# Reading an antibody interface with the HicB antitoxin

The target is a HicB family antitoxin from a type II toxin-antitoxin system of Alphaproteobacteria.

Target sequence: MKRYRGFVPDIWWEEDDAAFHGRVSNVSDMIHFSAGSMTELQNAFEDSVDDYLEFCAEKGIEPKKPYSGRLALRLDPEVHAMADEAAKRTGRSLNQWIMDTVSEAASAENDRRRIRIRNR

Starting antibody Fv (heavy chain H:, light chain L:, each numbered sequentially; unprefixed residues are the target's): VH: QVQLVQSGAEMKKPGSSVKVSCKASGGKKNIYEVDWVRQAPGQGLEWMGGIIPHLGTTKYAEKFQGRLTITADRATNTAYMELSSLRFEDTAIYYCARIEYRFMPPSGMHYWGQGTLVTVSS VL: DIVMTQSPLSLPVTPGEPASISCRSNQSVYDERFGNLLNWYLQRPGQSPQVLIYFASKRYPGVPDRFSGSGSGTDFTLKISRVEAEDVGVYYCMQALQRRYTFGPGTKVDIK

Here is the predicted structure of the unmutated complex.
């Protein structure tokens, strides 16, 4: 799916509804959309973003800005060198290696939080 | 803002059917869910079923399966429930409730109709 | 089905004092995408239900900040920091995790 107004969609199949669902992945507010087909899903996503922004304007609420994915990072020289070497060993750029590593660490932390909170 | 207006009170005999309408003013005509909830005299709220037109989904509580039918007319922004084989214990206020699926998370029933009293008596 | 219980079933209150209502489910109502799918409704005498809280803790727009929701998983609480006369009515919790929604039995709040 395509980005819209800086918002990034994350989609899944929902068995209970036999339909596609999605949420915006790069903003802290919950922005949800759904559709019966992939063809309709892009329109549903764009409509939900527009509706969210319209709702914020009507209520005088500052809408949450989507995360750009750009970050200035300052590393200890030794850590910088180790990361660069690890990236080269795996055939990745330093940026790609950092992104992959941070993604894994963040996902693992979120999974531990969910396990501790979940009462099943 | 979405406002829900239901059809008027009904007096029915056992064994008959009732059809209640729920018309929405405002909102998106193709991205919403409508649920039906009833309340017998002096009792709590009981979910009966719901319809999600843009997903093609209709769901019913098990106890109403077979005698409850929920439909929606997206052109008129109106949902309907029809309950057949009425019994005395079906005497209740019947509410429609709606959530708009614009950007709202699927959290159920935010807007409620005024209720429709259905009295089943001989 | 997810069974919802509430305590107390009847809650006499004095205006200006706090009130607290408990809701329990027989299985978790937590969704990893949306969080705790638990709503609170108020039905004032002779009126339709109205939503107060969704996602366990978020106040619906226009709901006074004296209402707050908390809890997770299977145990949830609705608090009214200072009860007002207009808060009289029946309070229901409802799980929205299963798209076959279920309500608690209700807690009737009355002025002493």
């Amino acid at each position: 799916m395509k980005r819209y107004r800086g918002f990034v969609p994350d989609i899944w199949w929902e068995e209970d509804d036999a339909a596609f669902h999605g949420r915006v992945s790069n903003v802290s507010d919950m922005i949800h959309f759904s559709a019966g087909s992939m063809t309709e899903l892009q329109n549903a996503f764009e409509d939900s973003v527009d509706d969210y922004l319209e709702f914020c304007a009507e209520k005088g609420i500052e809408p949450k800005k989507p995360y750009s994915g750009r970050l200035a990072l300052r590393l200890d020289p030794e850590v910088h060198a180790m990361a660069d070497e690890a990236a080269k060993r795996t055939g990745r750029s330093l940026n790609q290696w950092i992104m992959d590593t941070v993604s894994e660490a963040a996902s693992a932390e979120n999974d531990r939080r969910r396990i501790r909170i979940r009462n099943r | 803002q979405v406002q829900l207006v239901q059809s008027g009170a009904e007096m029915k005999k056992p064994g008959s059917s009732v059809k209640v309408s729920c018309k929405a003013s405002g909102g998106k005509k193709n991205i919403y869910e409508v649920d039906w909830v009833r309340q017998a005299p002096g009792q709590g709220l009981e979910w009966m079923g719901g319809i999600i037109p843009h997903l093609g989904t209709t769901k019913y509580a098990e106890k109403f399966q077979g005698r409850l039918t929920i439909t929606a007319d997206r052109a008129t922004n109106t949902a309907y429930m029809e309950l057949s084989s009425l019994r005395f214990e079906d005497t209740a206020i019947y509410y429609c409730a709606r959530i708009e699926y614009r950007f709202m998370p699927p959290s159920g029933m935010h807007y409620w109709g005024q209720g429709t009293l259905v009295t089943v008596s001989s | 089905d997810i069974v919802m219980t509430q305590s107390p079933l009847s809650l006499p209150v004095t205006p200006g004092e706090p009130a607290s209502i408990s809701c329990r489910s027989n299985q978790s109502v937590y969704d990893e995408r949306f969080g705790n799918l638990l709503n609170w409704y108020l039905q004032r005498p002779g009126q339709s239900p109205q939503v107060l809280i969704y996602f366990a803790s978020k106040r619906y727009p226009g709901v006074p900040d004296r209402f707050s929701g908390s809890g997770s998983g299977t145990d949830f609480t609705l608090k009214i920091s200072r009860v007002e006369a207009e808060d009289v009515g029946v309070y229901y919790c409802m799980q929205a995790l299963q798209r076959r929604y279920t309500f608690g039995p209700g807690t009737k709040v009355d002025i002493k």

Every structure here, and the effect of every sequence change, is a computed prediction rather than a measurement.

## Variant 1

With H:H54F + H:R102H + L:E32R + L:F34L, the modelled interface deteriorates. In the starting design, H:H54 hydrogen-bonds to S34, H:R102 in CDR-H3 forms salt bridges with D51 and E54, and L:F34 rests on W12, M30 and H32. Phenylalanine cannot make that hydrogen bond, and histidine is shorter than arginine and mostly uncharged. These are plausible costs, but the variant has no reliable pose. The start remains the working design.

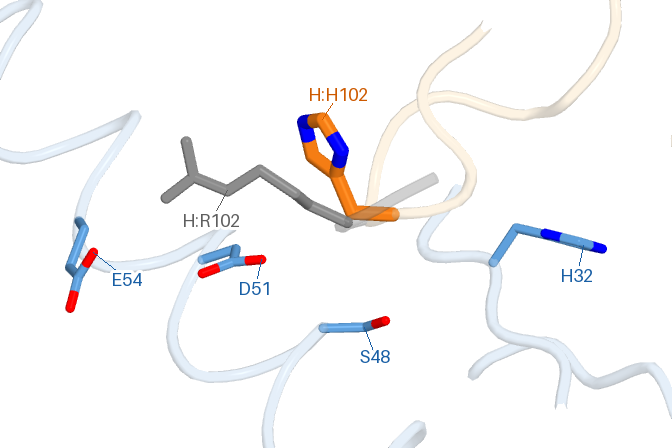
H:R102H near H32, S48, D51 and E54, with the old side chain gray, the new one orange and the target blue. Throughout, dashed lines are the polar contacts of just the one model drawn; the text counts only contacts that most of the models share.

## Variant 2

H:L55I ranks worse and is dropped. This CDR-H2 leucine lies against D17, A19, S34 and A35. Isoleucine is equally hydrophobic but branches nearer the backbone, so shape may matter here, although its placement is too uncertain to tell.

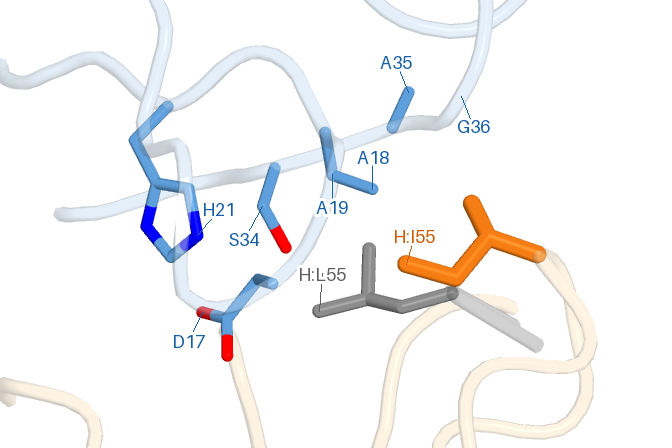
H:L55I beside D17, A19, S34 and A35.

## Variant 3

H:I31R is predicted to be advantageous and enters the working design. The CDR-H1 isoleucine only grazes D47, whereas arginine packs against A44 and D47 and forms a salt bridge with the latter. A long, positive side chain appears to suit this acidic helix.

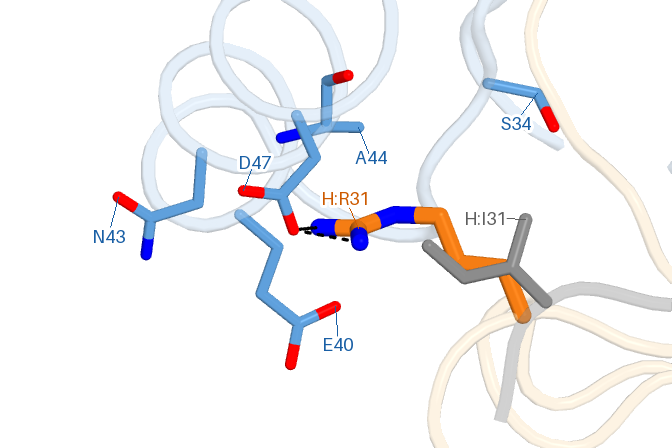
H:I31R near E40, A44 and D47.

## Variant 4

Predicted binding is far weaker for H:R31S + H:F103M + L:F34L, which is set aside. Serine gives up the D47 salt bridge. Methionine replaces the CDR-H3 ring that sits among I31, S48, D51, Y52 and F55, and leucine replaces the ring on H32. No dependable pose emerges to show which loss matters most.

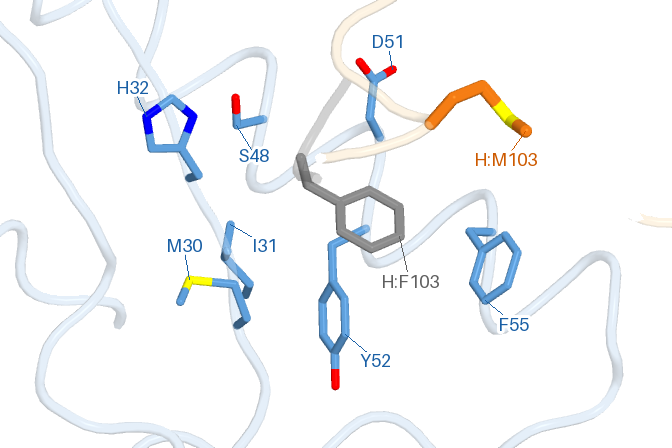
H:F103M near I31, Y52 and F55, with the variant laid onto the earlier design's pose.

## Variant 5

Computed binding goes down sharply with H:R31D + H:F103S + H:P105E, so the working design stands. The antibody shifts: H:D31 leaves D47 and hydrogen-bonds to S34, H:S103 keeps Y52 but little else of the ring's packing, and H:E105 trades proline's contact with M30 for a glancing one with F55. Charge repulsion and the missing ring may both contribute.

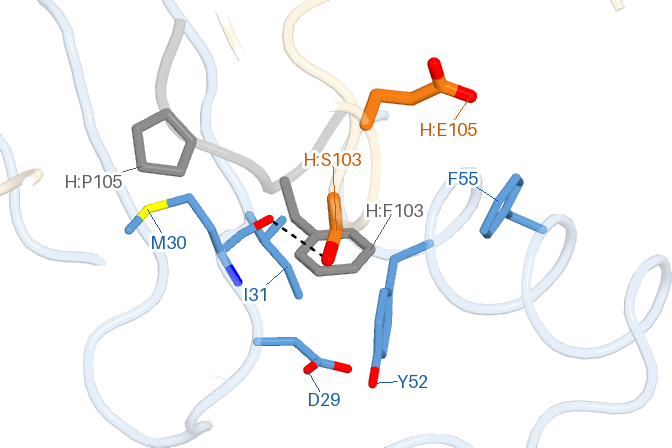
H:F103S + H:P105E near M30, I31, Y52 and F55, with the old binder laid onto the new pose.

## Variant 6

The modelled interface improves with H:T57K + H:Y101E + H:R102F, and all three are kept. The pose shifts, and H:F102 takes over much of the role H:F103 had, packing on S48, D51, Y52 and F55 and pairing backbone to backbone with H32. H:E101 lies along the H32–S34 strand and hydrogen-bonds to the side chain and backbone of S34, which tyrosine only brushed. H:K57 in CDR-H2 swaps a hydrogen bond to D17 for packing, and H:K59 loses its D17 salt bridge. The new CDR-H3 fit probably outweighs these losses, though no substitution earns the credit alone.

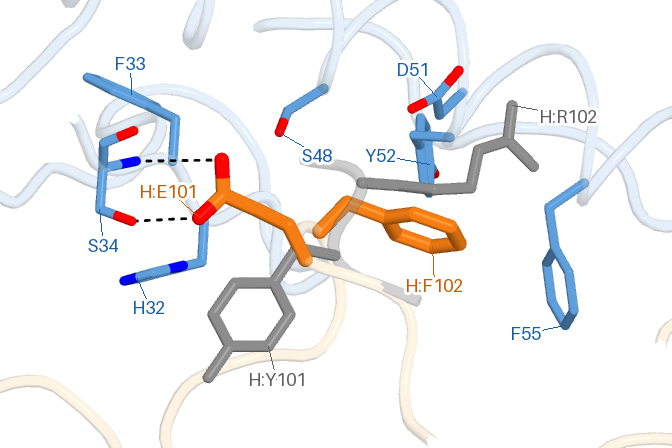
H:R102F + H:Y101E near H32, S34, Y52 and F55, with the old binder laid onto the new pose.

## Variant 7

H:P105G + L:R33I + L:F34Y + L:Q98N ranks better and becomes the working design. In CDR-L1, L:Y34 covers W12, M30 and H32 and adds a hydrogen bond to H32. L:I33 preserves arginine's packing on W12 and its backbone hydrogen bond to R23, neither of which needs a charge. Position H:105 stays marginal and L:98 makes no lasting contact, so the source of the gain is uncertain.

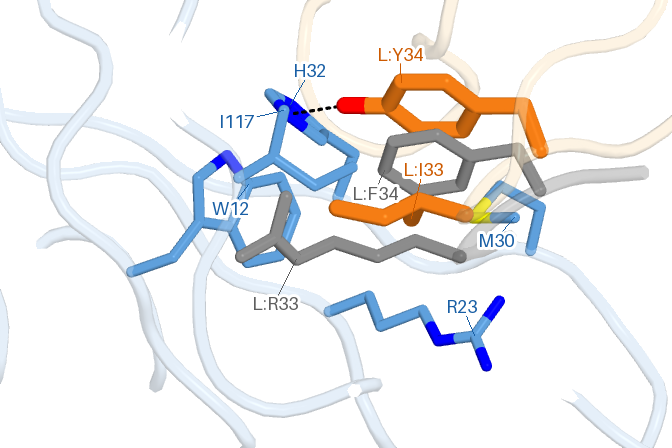
L:F34Y + L:R33I beside W12, R23, M30 and H32.

## Variant 8

H:F102T is predicted to be damaging and is not retained. Threonine keeps the backbone pairing with H32 and even hydrogen-bonds to S48, but it no longer reaches F55. Filling this partly aromatic site seems to be worth more than an added polar contact.

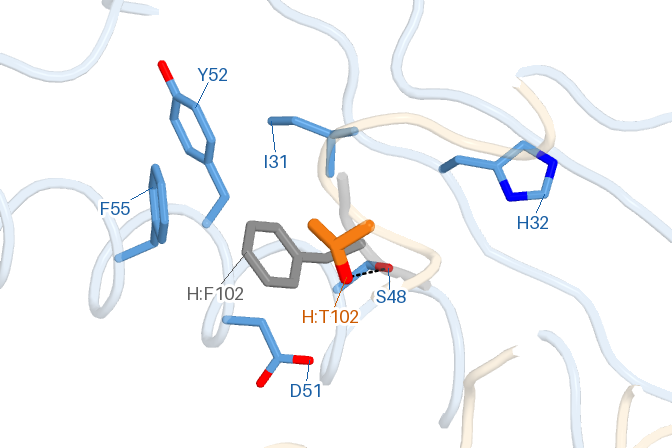
H:F102T among H32, S48, D51, Y52 and F55.

## Variant 9

L:Y34I is predicted to be tolerated, ranking about level, and tyrosine stays. Isoleucine loses the contacts with W12 and H32 and only skims M30. This suggests that the tyrosine's hydrogen bond is dispensable, and cautions against crediting it for variant 7.

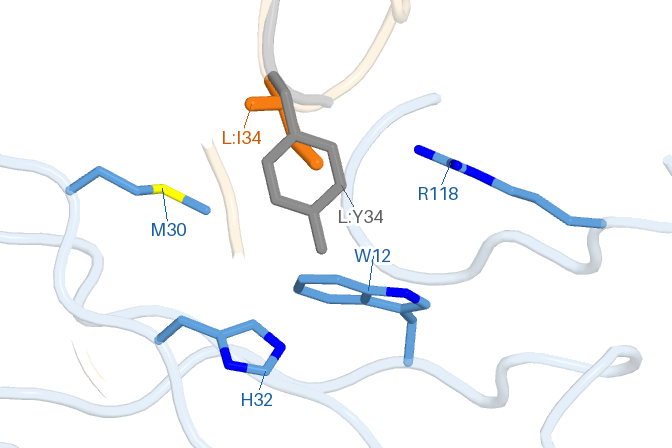
L:Y34I near W12, M30 and H32.

## Variant 10

With H:L55T + H:Y111S + L:Y34F, computed binding falls steeply, and none is adopted. The smaller, polar H:T55 leaves the A19, S34 and A35 patch, while H:H54 loses its hydrogen bond to S34 and L:R99 its salt bridge with D17. H:S111 gives up only a faint touch on F55, and L:F34 still covers M30 and H32. Given variants 2 and 9, the leucine is the likeliest costly loss.

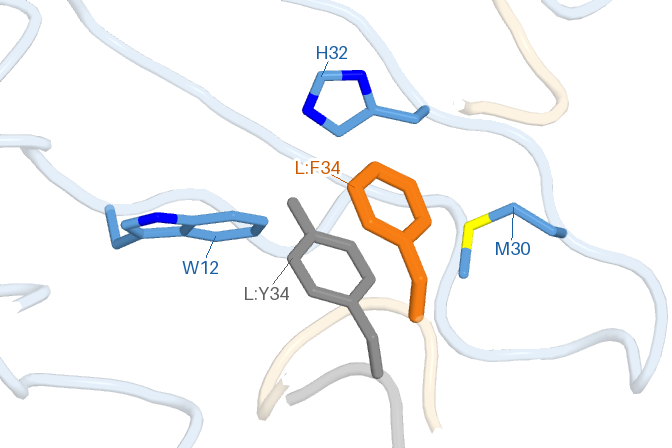
L:Y34F beside W12, M30 and H32.

## Variant 11

L:P61W leaves predicted binding about unchanged, so proline remains. In this CDR-L2 position, tryptophan keeps the contacts with K59 and I61 but loses F55. Extra bulk brings no evident benefit here.

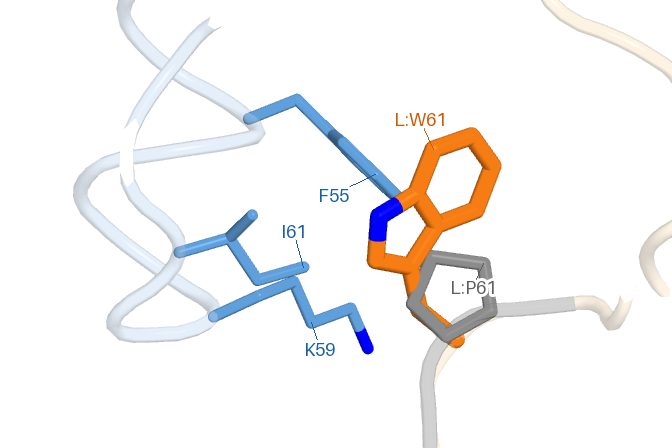
L:P61W near F55, K59 and I61.

## Variant 12

H:L55I + L:D31Y + L:Y34N ranks far worse and is discarded. H:I55 keeps A19 and A35 but loses S34, and L:N34 makes only fleeting contact with M30 and H32. L:Y31 creates hydrogen bonds to W12 and E14 where aspartate had no steady partner, yet these do not rescue the variant. The result agrees with the earlier cost of isoleucine at H:55.

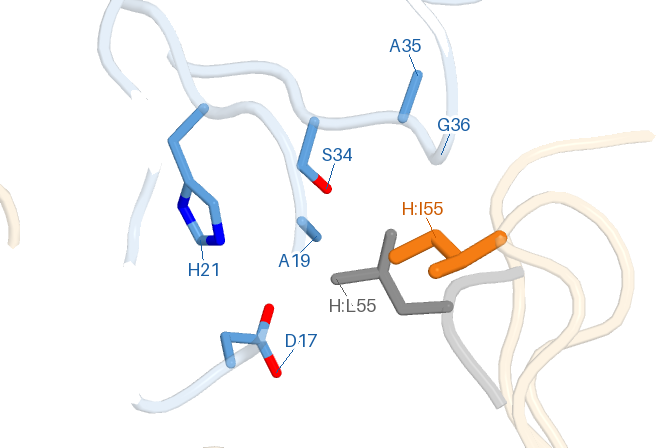
H:L55I beside A19, S34 and A35.

## Variant 13

The modelled interface deteriorates greatly with H:F102N + H:M104Q + H:G105D + L:R99L, leaving the working design as it is. Polar side chains replace the ring at Y52 and F55 and the methionine on H32, and leucine in CDR-L3 cannot form a salt bridge with D17. Without a trustworthy pose, the effects cannot be separated.

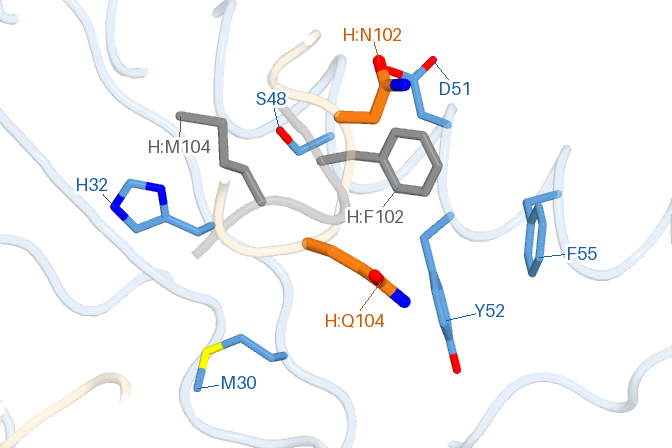
H:F102N + H:M104Q near M30, H32, Y52 and F55.

## Variant 14

Predicted binding is much weaker with H:R31F + H:L55W + L:K58S, which is not carried forward. H:F31 loses A44 and D47. H:W55 touches the same residues as leucine, but the H:H54 bond to S34 and the H:F102 backbone pairing disappear, perhaps because the large ring displaces its neighbours. L:58 has no steady contact before or after.

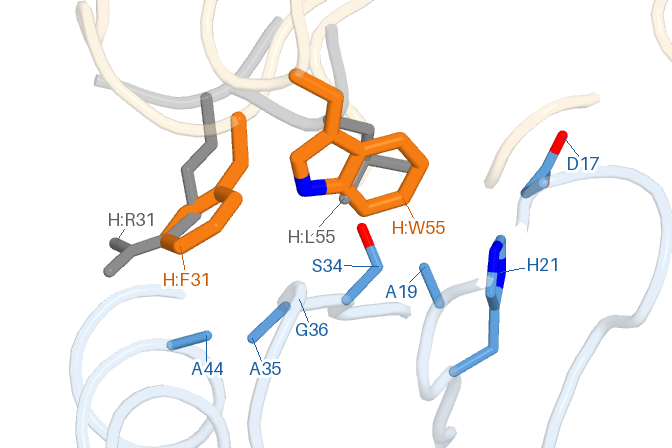
H:L55W + H:R31F near A19, S34, A35 and A44.

## Variant 15

H:L55I + H:E101S + H:F102R + L:I33H ranks worse and is left behind. The pose shifts, and H:S101 loses glutamate's hold on the strand. H:R102 gains salt bridges with D47 and D51 but abandons Y52 and F55. H:I55 stays on its patch and L:H33 keeps isoleucine's contacts. The new charge pairs apparently cannot make up for the combined changes.

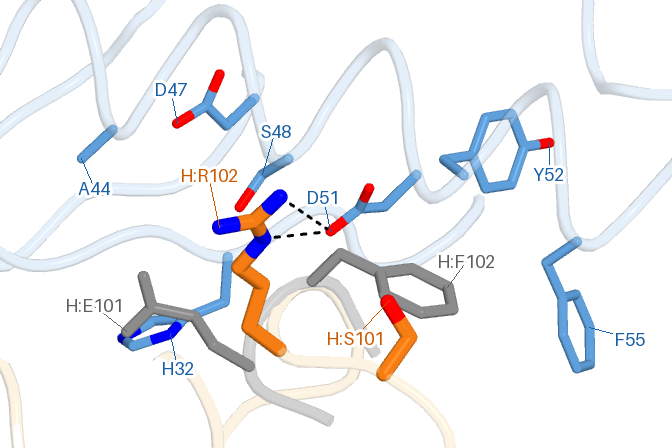
H:F102R + H:E101S near H32, D47, D51, Y52 and F55.

## Variant 16

Computed binding goes far down with H:R31D + H:F102Y + L:I33S + L:F55P, and the variant is dropped. Aspartate could repel D47, tyrosine adds a hydroxyl to a packed site, and serine and proline replace the side chains resting on W12 and M30. No pose is reliable enough to test these ideas.

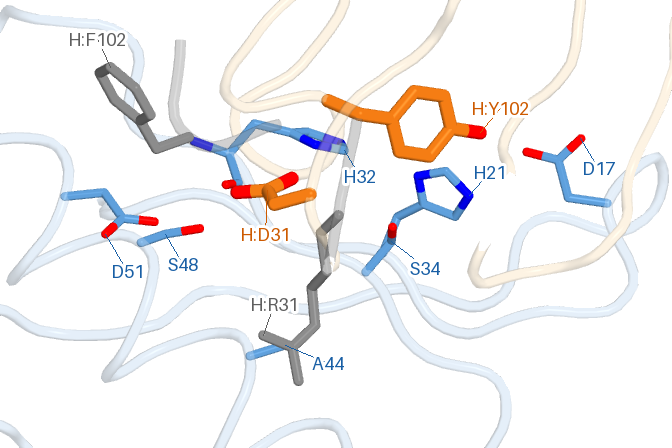
H:F102Y + H:R31D near H32, A44, S48 and D51, with the variant laid onto the earlier design's pose.

## The final design

Variant 7 is the best overall, ranking far better than the start, with a confidently predicted interface. It carries H:I31R + H:T57K + H:Y101E + H:R102F + H:P105G + L:R33I + L:F34Y + L:Q98N.

Final sequence: VH: QVQLVQSGAEMKKPGSSVKVSCKASGGKKNRYEVDWVRQAPGQGLEWMGGIIPHLGKTKYAEKFQGRLTITADRATNTAYMELSSLRFEDTAIYYCARIEEFFMGPSGMHYWGQGTLVTVSS VL: DIVMTQSPLSLPVTPGEPASISCRSNQSVYDEIYGNLLNWYLQRPGQSPQVLIYFASKRYPGVPDRFSGSGSGTDFTLKISRVEAEDVGVYYCMQALNRRYTFGPGTKVDIK

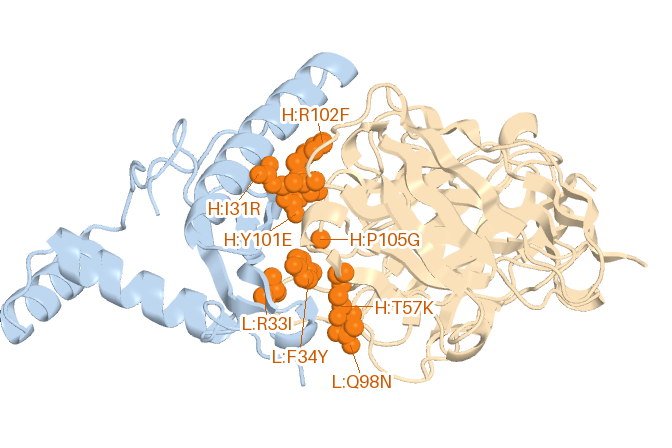
The final complex, with the target pale blue, the binder pale orange and side chains that differ from the start as orange spheres.

## What this target wants

The predictions favor arginine at H:31 to pair with D47, leucine at H:55 on A19, S34 and A35, and phenylalanine at H:102 against S48, D51, Y52 and F55. Each preference is supported by a single substitution.

Less directly, they favor glutamate at H:101 and histidine at H:54 to hydrogen-bond with S34, and positive residues at H:28 and L:99 to meet D51, E54 and D17. The light chain looks more permissive: L:34 accepts isoleucine, and L:61 accepts tryptophan.

The changes to avoid are removing the charge at H:31, reshaping H:55, and trading the ring at H:102 for a small or polar side chain, even when that trade offers new hydrogen bonds or salt bridges.